Designing a minibinder against a cyanobacterial recombinase domain

The binder covers a surface where the target's beta strands lie between helices, mixing exposed backbone and hydrophobic side chains with many charged ones. The target is a resolvase/invertase-type recombinase catalytic domain-containing protein from Cyanophyceae, possibly one domain of it, and the 80-residue binder meets it with two helices.

Target sequence: MNLLDLSESAINKLVAEGHINCIQSNPNAKRVFSEEEIQEFKQNSNVYRSLKKQKVIVYLRCSTQEQERQVRRKVESYCKQNNFKATIVSELDRGQQETSRESYKFAINYIFEQTGIAGLIYLGNTDDVTDLKQIFQSKKGSFVYNANEPLTIYDK

Starting binder: NYLEEMRKELKEEIKFFSEIIMALFGILVIIEQEYSDAEEEEAEKLYEIIEKLWNIIFFFRDEKEFVEKELKEVEEEINN

Predicted complex (target, then binder):
Amino acid sequence: MNLLDLSESAINKLVAEGHINCIQSNPNAKRVFSEEEIQEFKQNSNVYRSLKKQKVIVYLRCSTQEQERQVRRKVESYCKQNNFKATIVSELDRGQQETSRESYKFAINYIFEQTGIAGLIYLGNTDDVTDLKQIFQSKKGSFVYNANEPLTIYDK
Amino acid sequence: NYLEEMRKELKEEIKFFSEIIMALFGILVIIEQEYSDAEEEEAEKLYEIIEKLWNIIFFFRDEKEFVEKELKEVEEEINN
């Protein structure tokens, strides 16, 4: 029963709050849902649209914790305003060599394990994030934003 | 020879630290996803956990970097 493509916890909350209805004959029985009600909920509910947020990867290469916190707050605000679910991968780089790029390598690997990523928001020198940007620039409809610039919706 | 054995052991140690660091980033990402959905008060508490994870990651990065410097010295001695 995953017509909604949501976690069991999310489905429990929807039922408890009265957004969808089910019949359950006992605590161990499967919940029974009306297919018509489920399809109507998927098509018409703002609650469902909120639960199916588009994903964004955020890579922040910061020099100080204060910088990271400031940019993190900016990115968080932007993502909430645009109904994005952010996964933030940060690192504090105090001028160390390329050998300390573990968070960058992790971000690349993580993207290949995920589906439904709408875009990238990054902080760092352009040359430092070339591979990460190329992944998203090759994807139709995705965006690549620099966190130091005004954050806008990227349509291309 | 002794230098080649040191080289091998140092490379294995670097791999070990890299695996630990990547595992720690796996945990960090889970917490970051909860942070993304959290309200301001909960988000502040989650950020404190994120900061602690960064300190742990920095410890292993420092250990890895020290071993990488040792490896560089061994490789220079082998080539001389």

All structures and binding effects here are computed, and only experiments could confirm them. Mutations always refer to the binder, and each design is built on and compared with the best design so far.

1. What happens on changing Gln33 to Asp, in the first helix, where the glutamine hydrogen-bonds to target Tyr110? Result: Predicted affinity is about the same, and the starting design stays. Asp33 contacts target Lys85 instead, apparently trading one interaction for a comparable one.

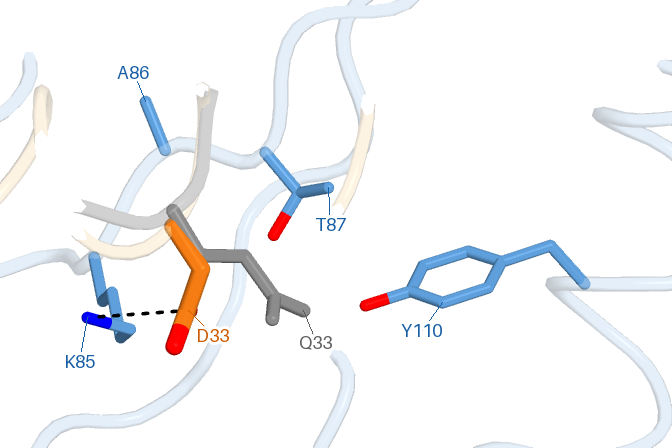
Gln33 to Asp near target Lys85 and Tyr110, with the old side chain gray, the new one orange and target residues blue. Each close-up shows one of several predicted models, with close polar atoms joined by dashes; the text follows the consensus of the predictions, so the two can differ.

2. Phe25, also in the first helix, rests against target Glu102, Ser103 and Phe106. What does Phe25 to Met do? Result: The design performs similarly in silico and is not kept. The pose shifts, and methionine holds the same partners while adding target Val89, so an aromatic ring seems dispensable here.

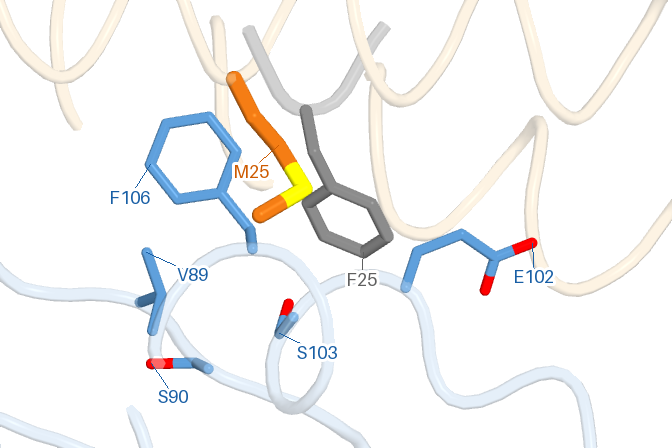
Phe25 to Met beside target Val89, Glu102, Ser103 and Phe106.

3. How do Phe58 to Trp and Glu76 to Asp fare together? In the second helix, Phe58 touches target Leu92, while the binder's Glu76 has no stable partner. Result: Predicted affinity is much higher, and both mutations carry forward. In a shifted pose, Trp58 spans target Thr64, Gln65, Glu68 and Leu92 and hydrogen-bonds to Glu68. The larger ring and its NH plausibly suit this partly polar patch. Asp76 still has no stable partner, though its contribution is not tested separately.

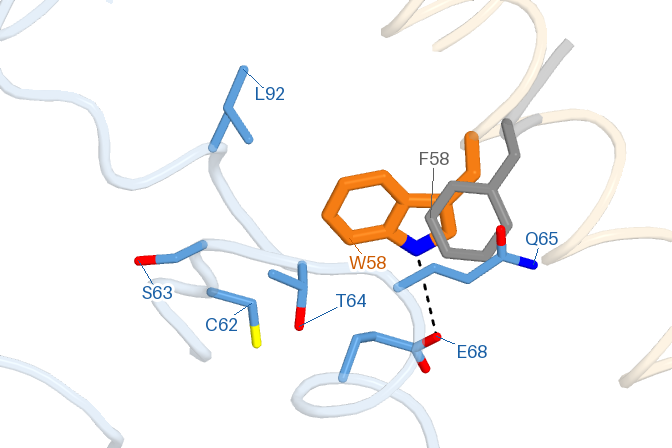
Phe58 to Trp near target Gln65, Glu68 and Leu92, with the old binder overlaid on the new pose.

4. Ser18 only grazes target Glu102, and Ile50 grazes target Arg72 and Glu76. What follows from Ser18 to Arg with Ile50 to Thr? Result: The design underperforms badly in silico, with no reliable binding pose. Such marginal contacts do not explain the drop, and either mutation could be responsible.

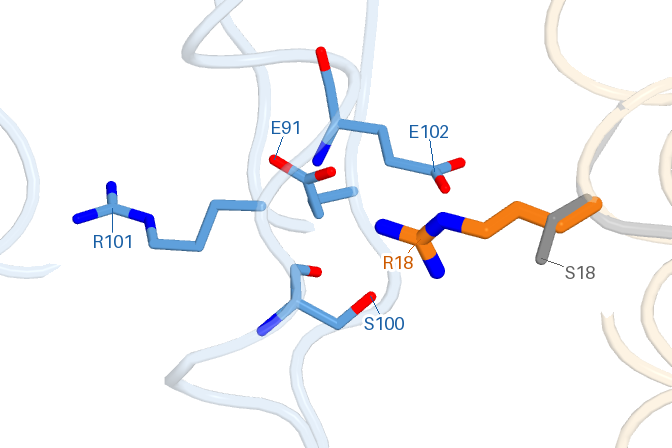
Ser18 to Arg near target Ser100 and Glu102, overlaid on the earlier pose.

5. What about Phe25 to Leu with Glu32 to Gln? Phe25 now lies against target Val89 and Ser90, and Glu32 against the similarly charged target Glu76. Result: This pair outperforms in silico and joins the best design so far. Leu25 nestles among target Val89, Glu102, Ser103 and Phe106, while Gln32 touches target Ile88 and hydrogen-bonds to its backbone. Better fit and relief of charge repulsion may both contribute.

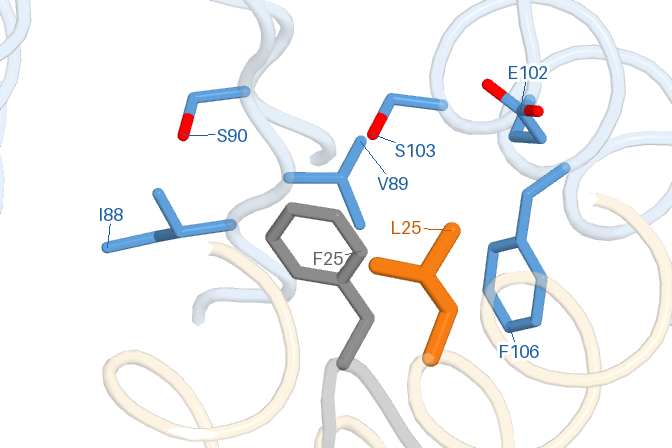
Phe25 to Leu among target Val89, Glu102, Ser103 and Phe106.

6. Ile14 brushes target Thr99, and Trp54 in the second helix covers target Arg72, Val89 and Ser90. What is the effect of Ile14 to Val plus Trp54 to Phe? Result: Predicted affinity is far lower, and no dependable pose emerges. Both side chains shrink, but position 54 is the likelier cause because it has more contact to lose.

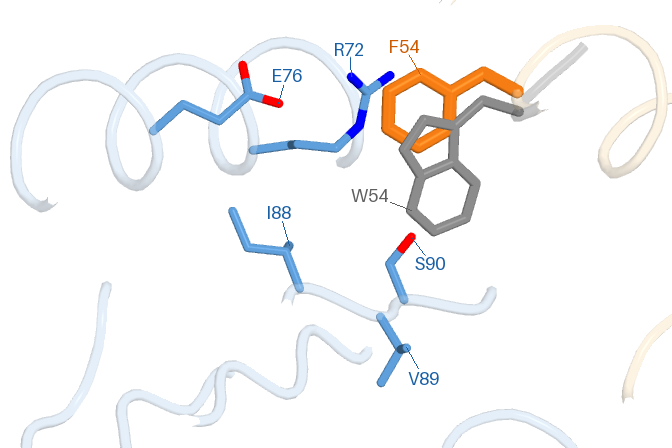
Trp54 to Phe near target Arg72, Val89 and Ser90, overlaid on the earlier pose.

7. Tyr35, near the end of the first helix, leans on target Lys80. How does Tyr35 to Trp compare? Result: Predicted affinity is higher, making this the best design so far. Trp35 lies against both target Glu76 and Lys80, and its backbone hydrogen-bonds to Lys80. The broader ring probably covers more of the carbon stems of these charged side chains.

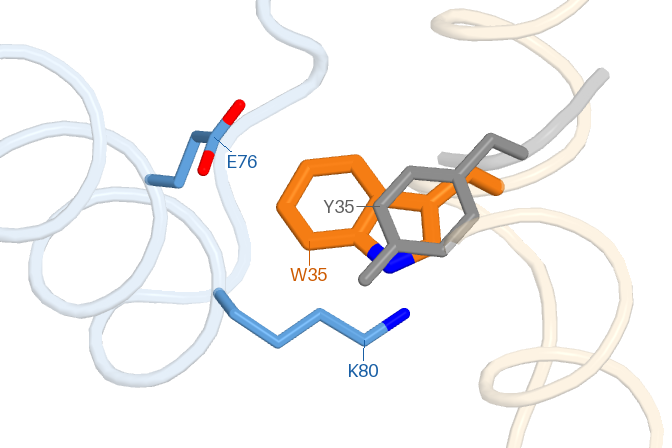
Tyr35 to Trp beside target Glu76 and Lys80.

8. What comes of Val29 to Thr and Tyr47 to Arg? Val29 contacts target Thr87, Phe106 and Tyr110, while Tyr47 touches and hydrogen-bonds to target Glu76. Result: The design underperforms in silico. Thr29 loses target Tyr110, and Arg47 gives up Glu76 and sits near target Arg73. A polar group in a hydrophobic patch and repulsion between arginines are both plausible costs.

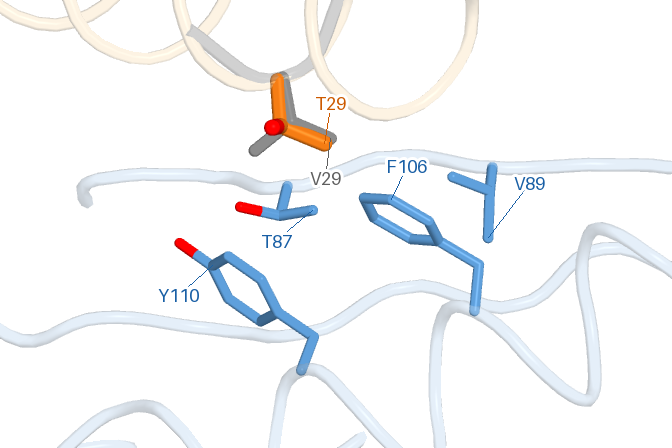
Val29 to Thr near target Thr87, Phe106 and Tyr110.

9. Ser18 now hydrogen-bonds to target Glu102, as Tyr47 does to target Glu76. What happens with Ser18 to Lys and Tyr47 to Met? Result: Predicted affinity is essentially unchanged, and neither mutation is adopted. Lys18 only skims the target, while Met47 still rests on Glu76. Both hydrogen bonds disappear, suggesting neither is essential.

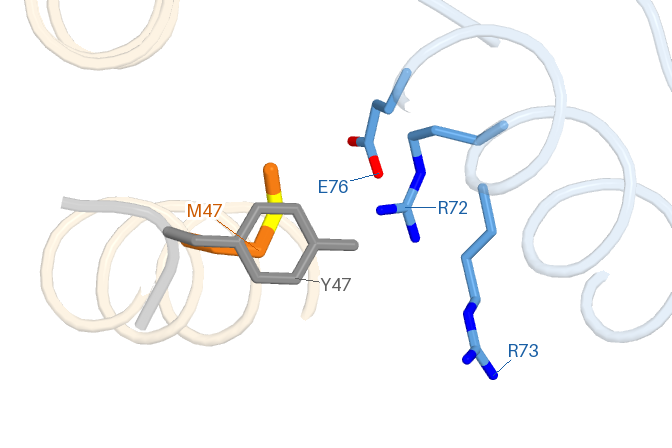
Tyr47 to Met near target Arg72, Arg73 and Glu76.

10. What does Trp54 to Phe do alone, where the tryptophan covers target Arg72, Val89 and Ser90? Result: Predicted affinity is much lower, with no trustworthy pose. This mutation is therefore sufficient to account for a drop like that in design 6, probably because the smaller ring cannot bridge the target's helix and strand.

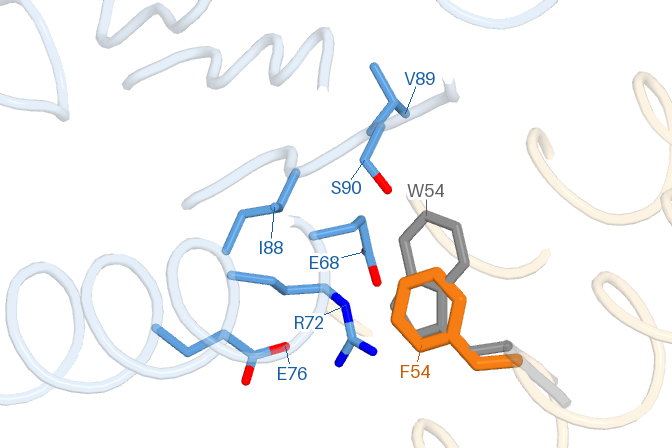
Trp54 to Phe near target Arg72, Val89 and Ser90, overlaid on the earlier pose.

11. How does Trp54 to Tyr, at that same site, fare alongside Met22 to Trp? Met22 touches target Glu102 and Phe106. Result: The combination underperforms by a wide margin in silico. Tyr54 keeps target Arg72 and hydrogen-bonds to the backbone of target Ile88, but loses Val89 and Ser90. Trp22 moves to target Lys105, Phe106 and Asn109. The pattern fits a need for tryptophan at 54, although Trp22 may share the blame.

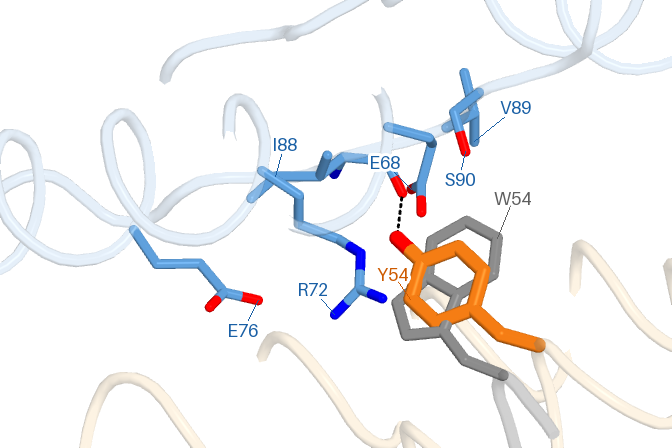
Trp54 to Tyr near target Arg72, Ile88, Val89 and Ser90.

12. Arg61, in the second helix, lies along target Glu91 and hydrogen-bonds to target Ser103 and the Ser90 backbone. What is the effect of Arg61 to Asp? Result: Predicted affinity is far lower, and the binder has no convincing placement. Aspartate likely lacks the reach and donor groups for these bonds, and it brings negative charge toward Glu91.

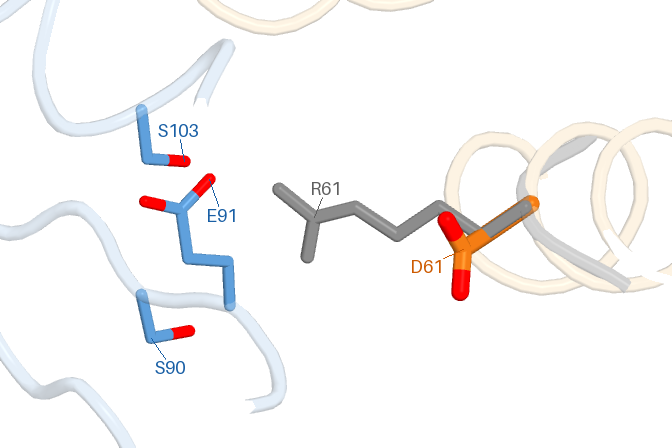
Arg61 to Asp near target Ser90, Glu91 and Ser103, overlaid on the earlier pose.

13. What about Asp37 to Phe with Ala43 to Val? Asp37 ends the first helix with salt bridges to target Lys53 and Lys85, while Ala43 just reaches target Lys80. Result: This design heavily underperforms in silico. Neither new residue holds a stable contact. Losing the salt bridges is the likeliest reason, though Val43 could contribute.

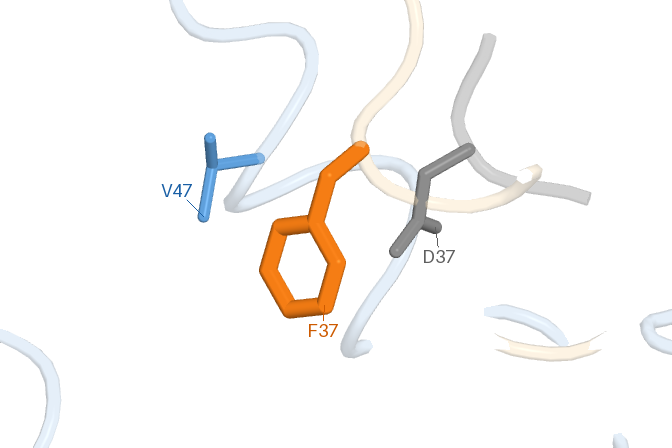
Asp37 to Phe with target Val47, the old binder overlaid on the new pose.

14. Leu28 lightly touches target Ile88, and Arg61 engages target Ser90, Glu91 and Ser103. How do Leu28 to Ile and Arg61 to Val compare? Result: Predicted affinity is again much lower, without a reliable pose. Valine is neutral, so alongside design 12 this suggests that losing arginine's reach and hydrogen bonds matters beyond any repulsion. The effect of Ile28 cannot be separated.

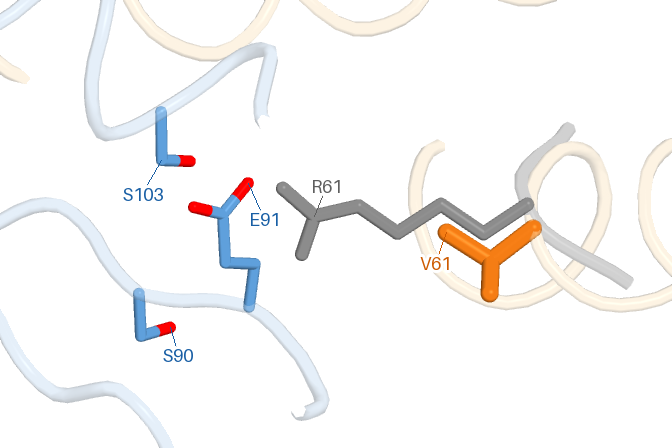
Arg61 to Val near target Ser90, Glu91 and Ser103, overlaid on the earlier pose.

15. Gln32 touches target Ile88 and hydrogen-bonds to its backbone. What happens when Gln32 to Glu restores the starting residue? Result: The reversion strongly underperforms in silico. Glu32 keeps both interactions, so the contacts do not explain the loss. A charge may be costly to bury here, or repelled by target Glu76. This supports a role for Gln32 in the gain of design 5.

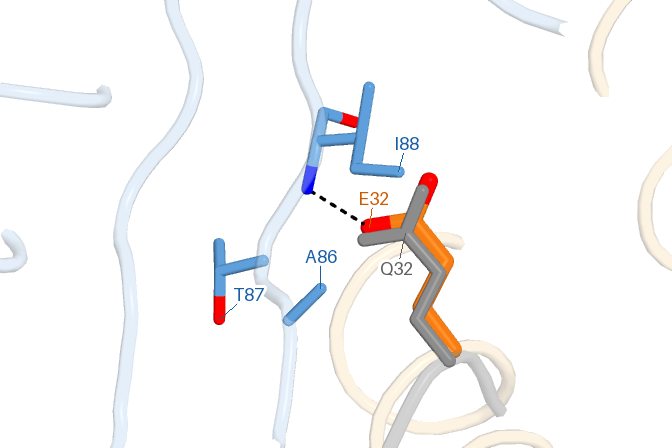
Gln32 to Glu beside target Ala86, Thr87 and Ile88.

16. What follows from Gln32 to Asp, at that Ile88 contact, with Ser36 to Val? Ser36 touches target Lys85 and hydrogen-bonds to the target's Ala86 backbone, while its own backbone bonds to target Lys53 and Lys80. Result: Predicted affinity is far lower, and no credible pose is found. Asp32 brings back negative charge on a shorter arm, and Val36 lacks serine's hydroxyl. Either could disrupt the bonding along the target strand.

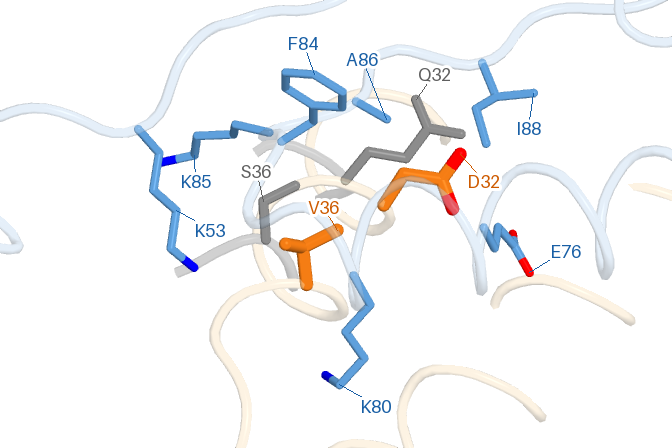
Ser36 to Val and Gln32 to Asp near target Lys80, Lys85, Ala86 and Ile88.

17. How do Met22 to Arg and Leu25 to Thr fare? Both original residues contact target Glu102 and Phe106, and Leu25 also reaches target Val89 and Ser103. Result: The design underperforms in silico. Arg22 forms a salt bridge with Glu102, but Thr25 only grazes Val89, and both lose Phe106. The new charge pair apparently cannot replace the hydrophobic packing.

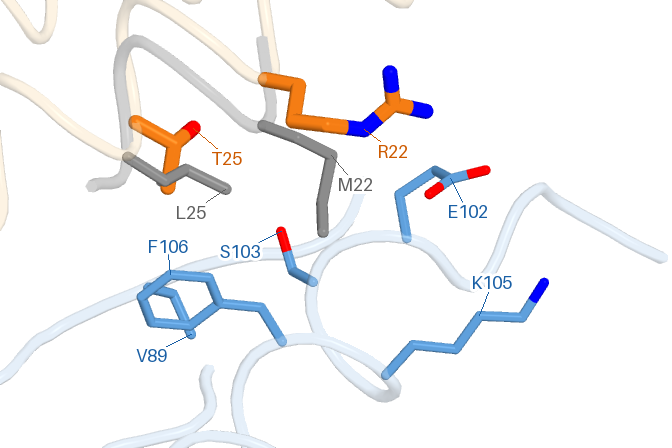
Leu25 to Thr and Met22 to Arg near target Val89, Glu102 and Phe106.

The best overall is design 7, which carries Phe25 to Leu, Glu32 to Gln, Tyr35 to Trp, Phe58 to Trp and Glu76 to Asp. Its predicted affinity is much higher than the starting binder's, and its interface is modelled with confidence.

Final binder: NYLEEMRKELKEEIKFFSEIIMALLGILVIIQQEWSDAEEEEAEKLYEIIEKLWNIIWFFRDEKEFVEKELKEVEDEINN

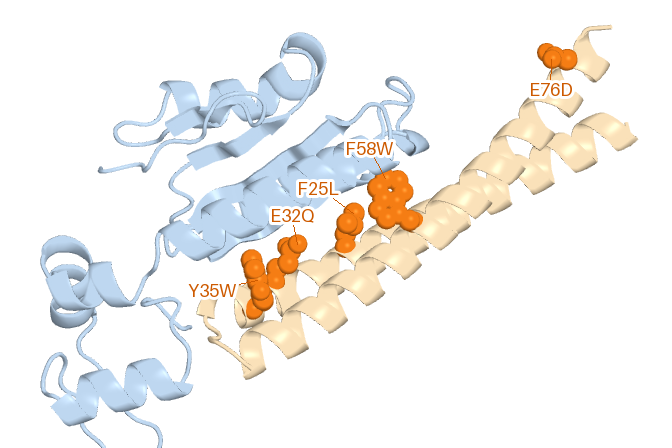
The final complex, with the target pale blue, the binder pale orange and side chains that differ from the start as orange spheres.

What does this target want from a binder? The predictions favor broad tryptophan rings at binder position 54, over target Arg72, Val89 and Ser90, and at 35, over target Glu76 and Lys80. They probably also favor one at 58, beside target Leu92. Around target Phe106, they lean toward hydrophobic side chains such as Met22, Leu25 and Val29.

Along the target's strands, the predictions favor neutral Gln32 at the Ile88 backbone and long, positive Arg61 at Ser90 and Glu91. Paired mutations suggest keeping Ser36 for its hydrogen bond and Asp37 for target Lys53 and Lys85, while positions 18 and 47 allow some variation. The changes to avoid are smaller rings at 54, acids at 32, short side chains at 61 and, less certainly, polar residues facing target Phe106 or arginine near target Arg73.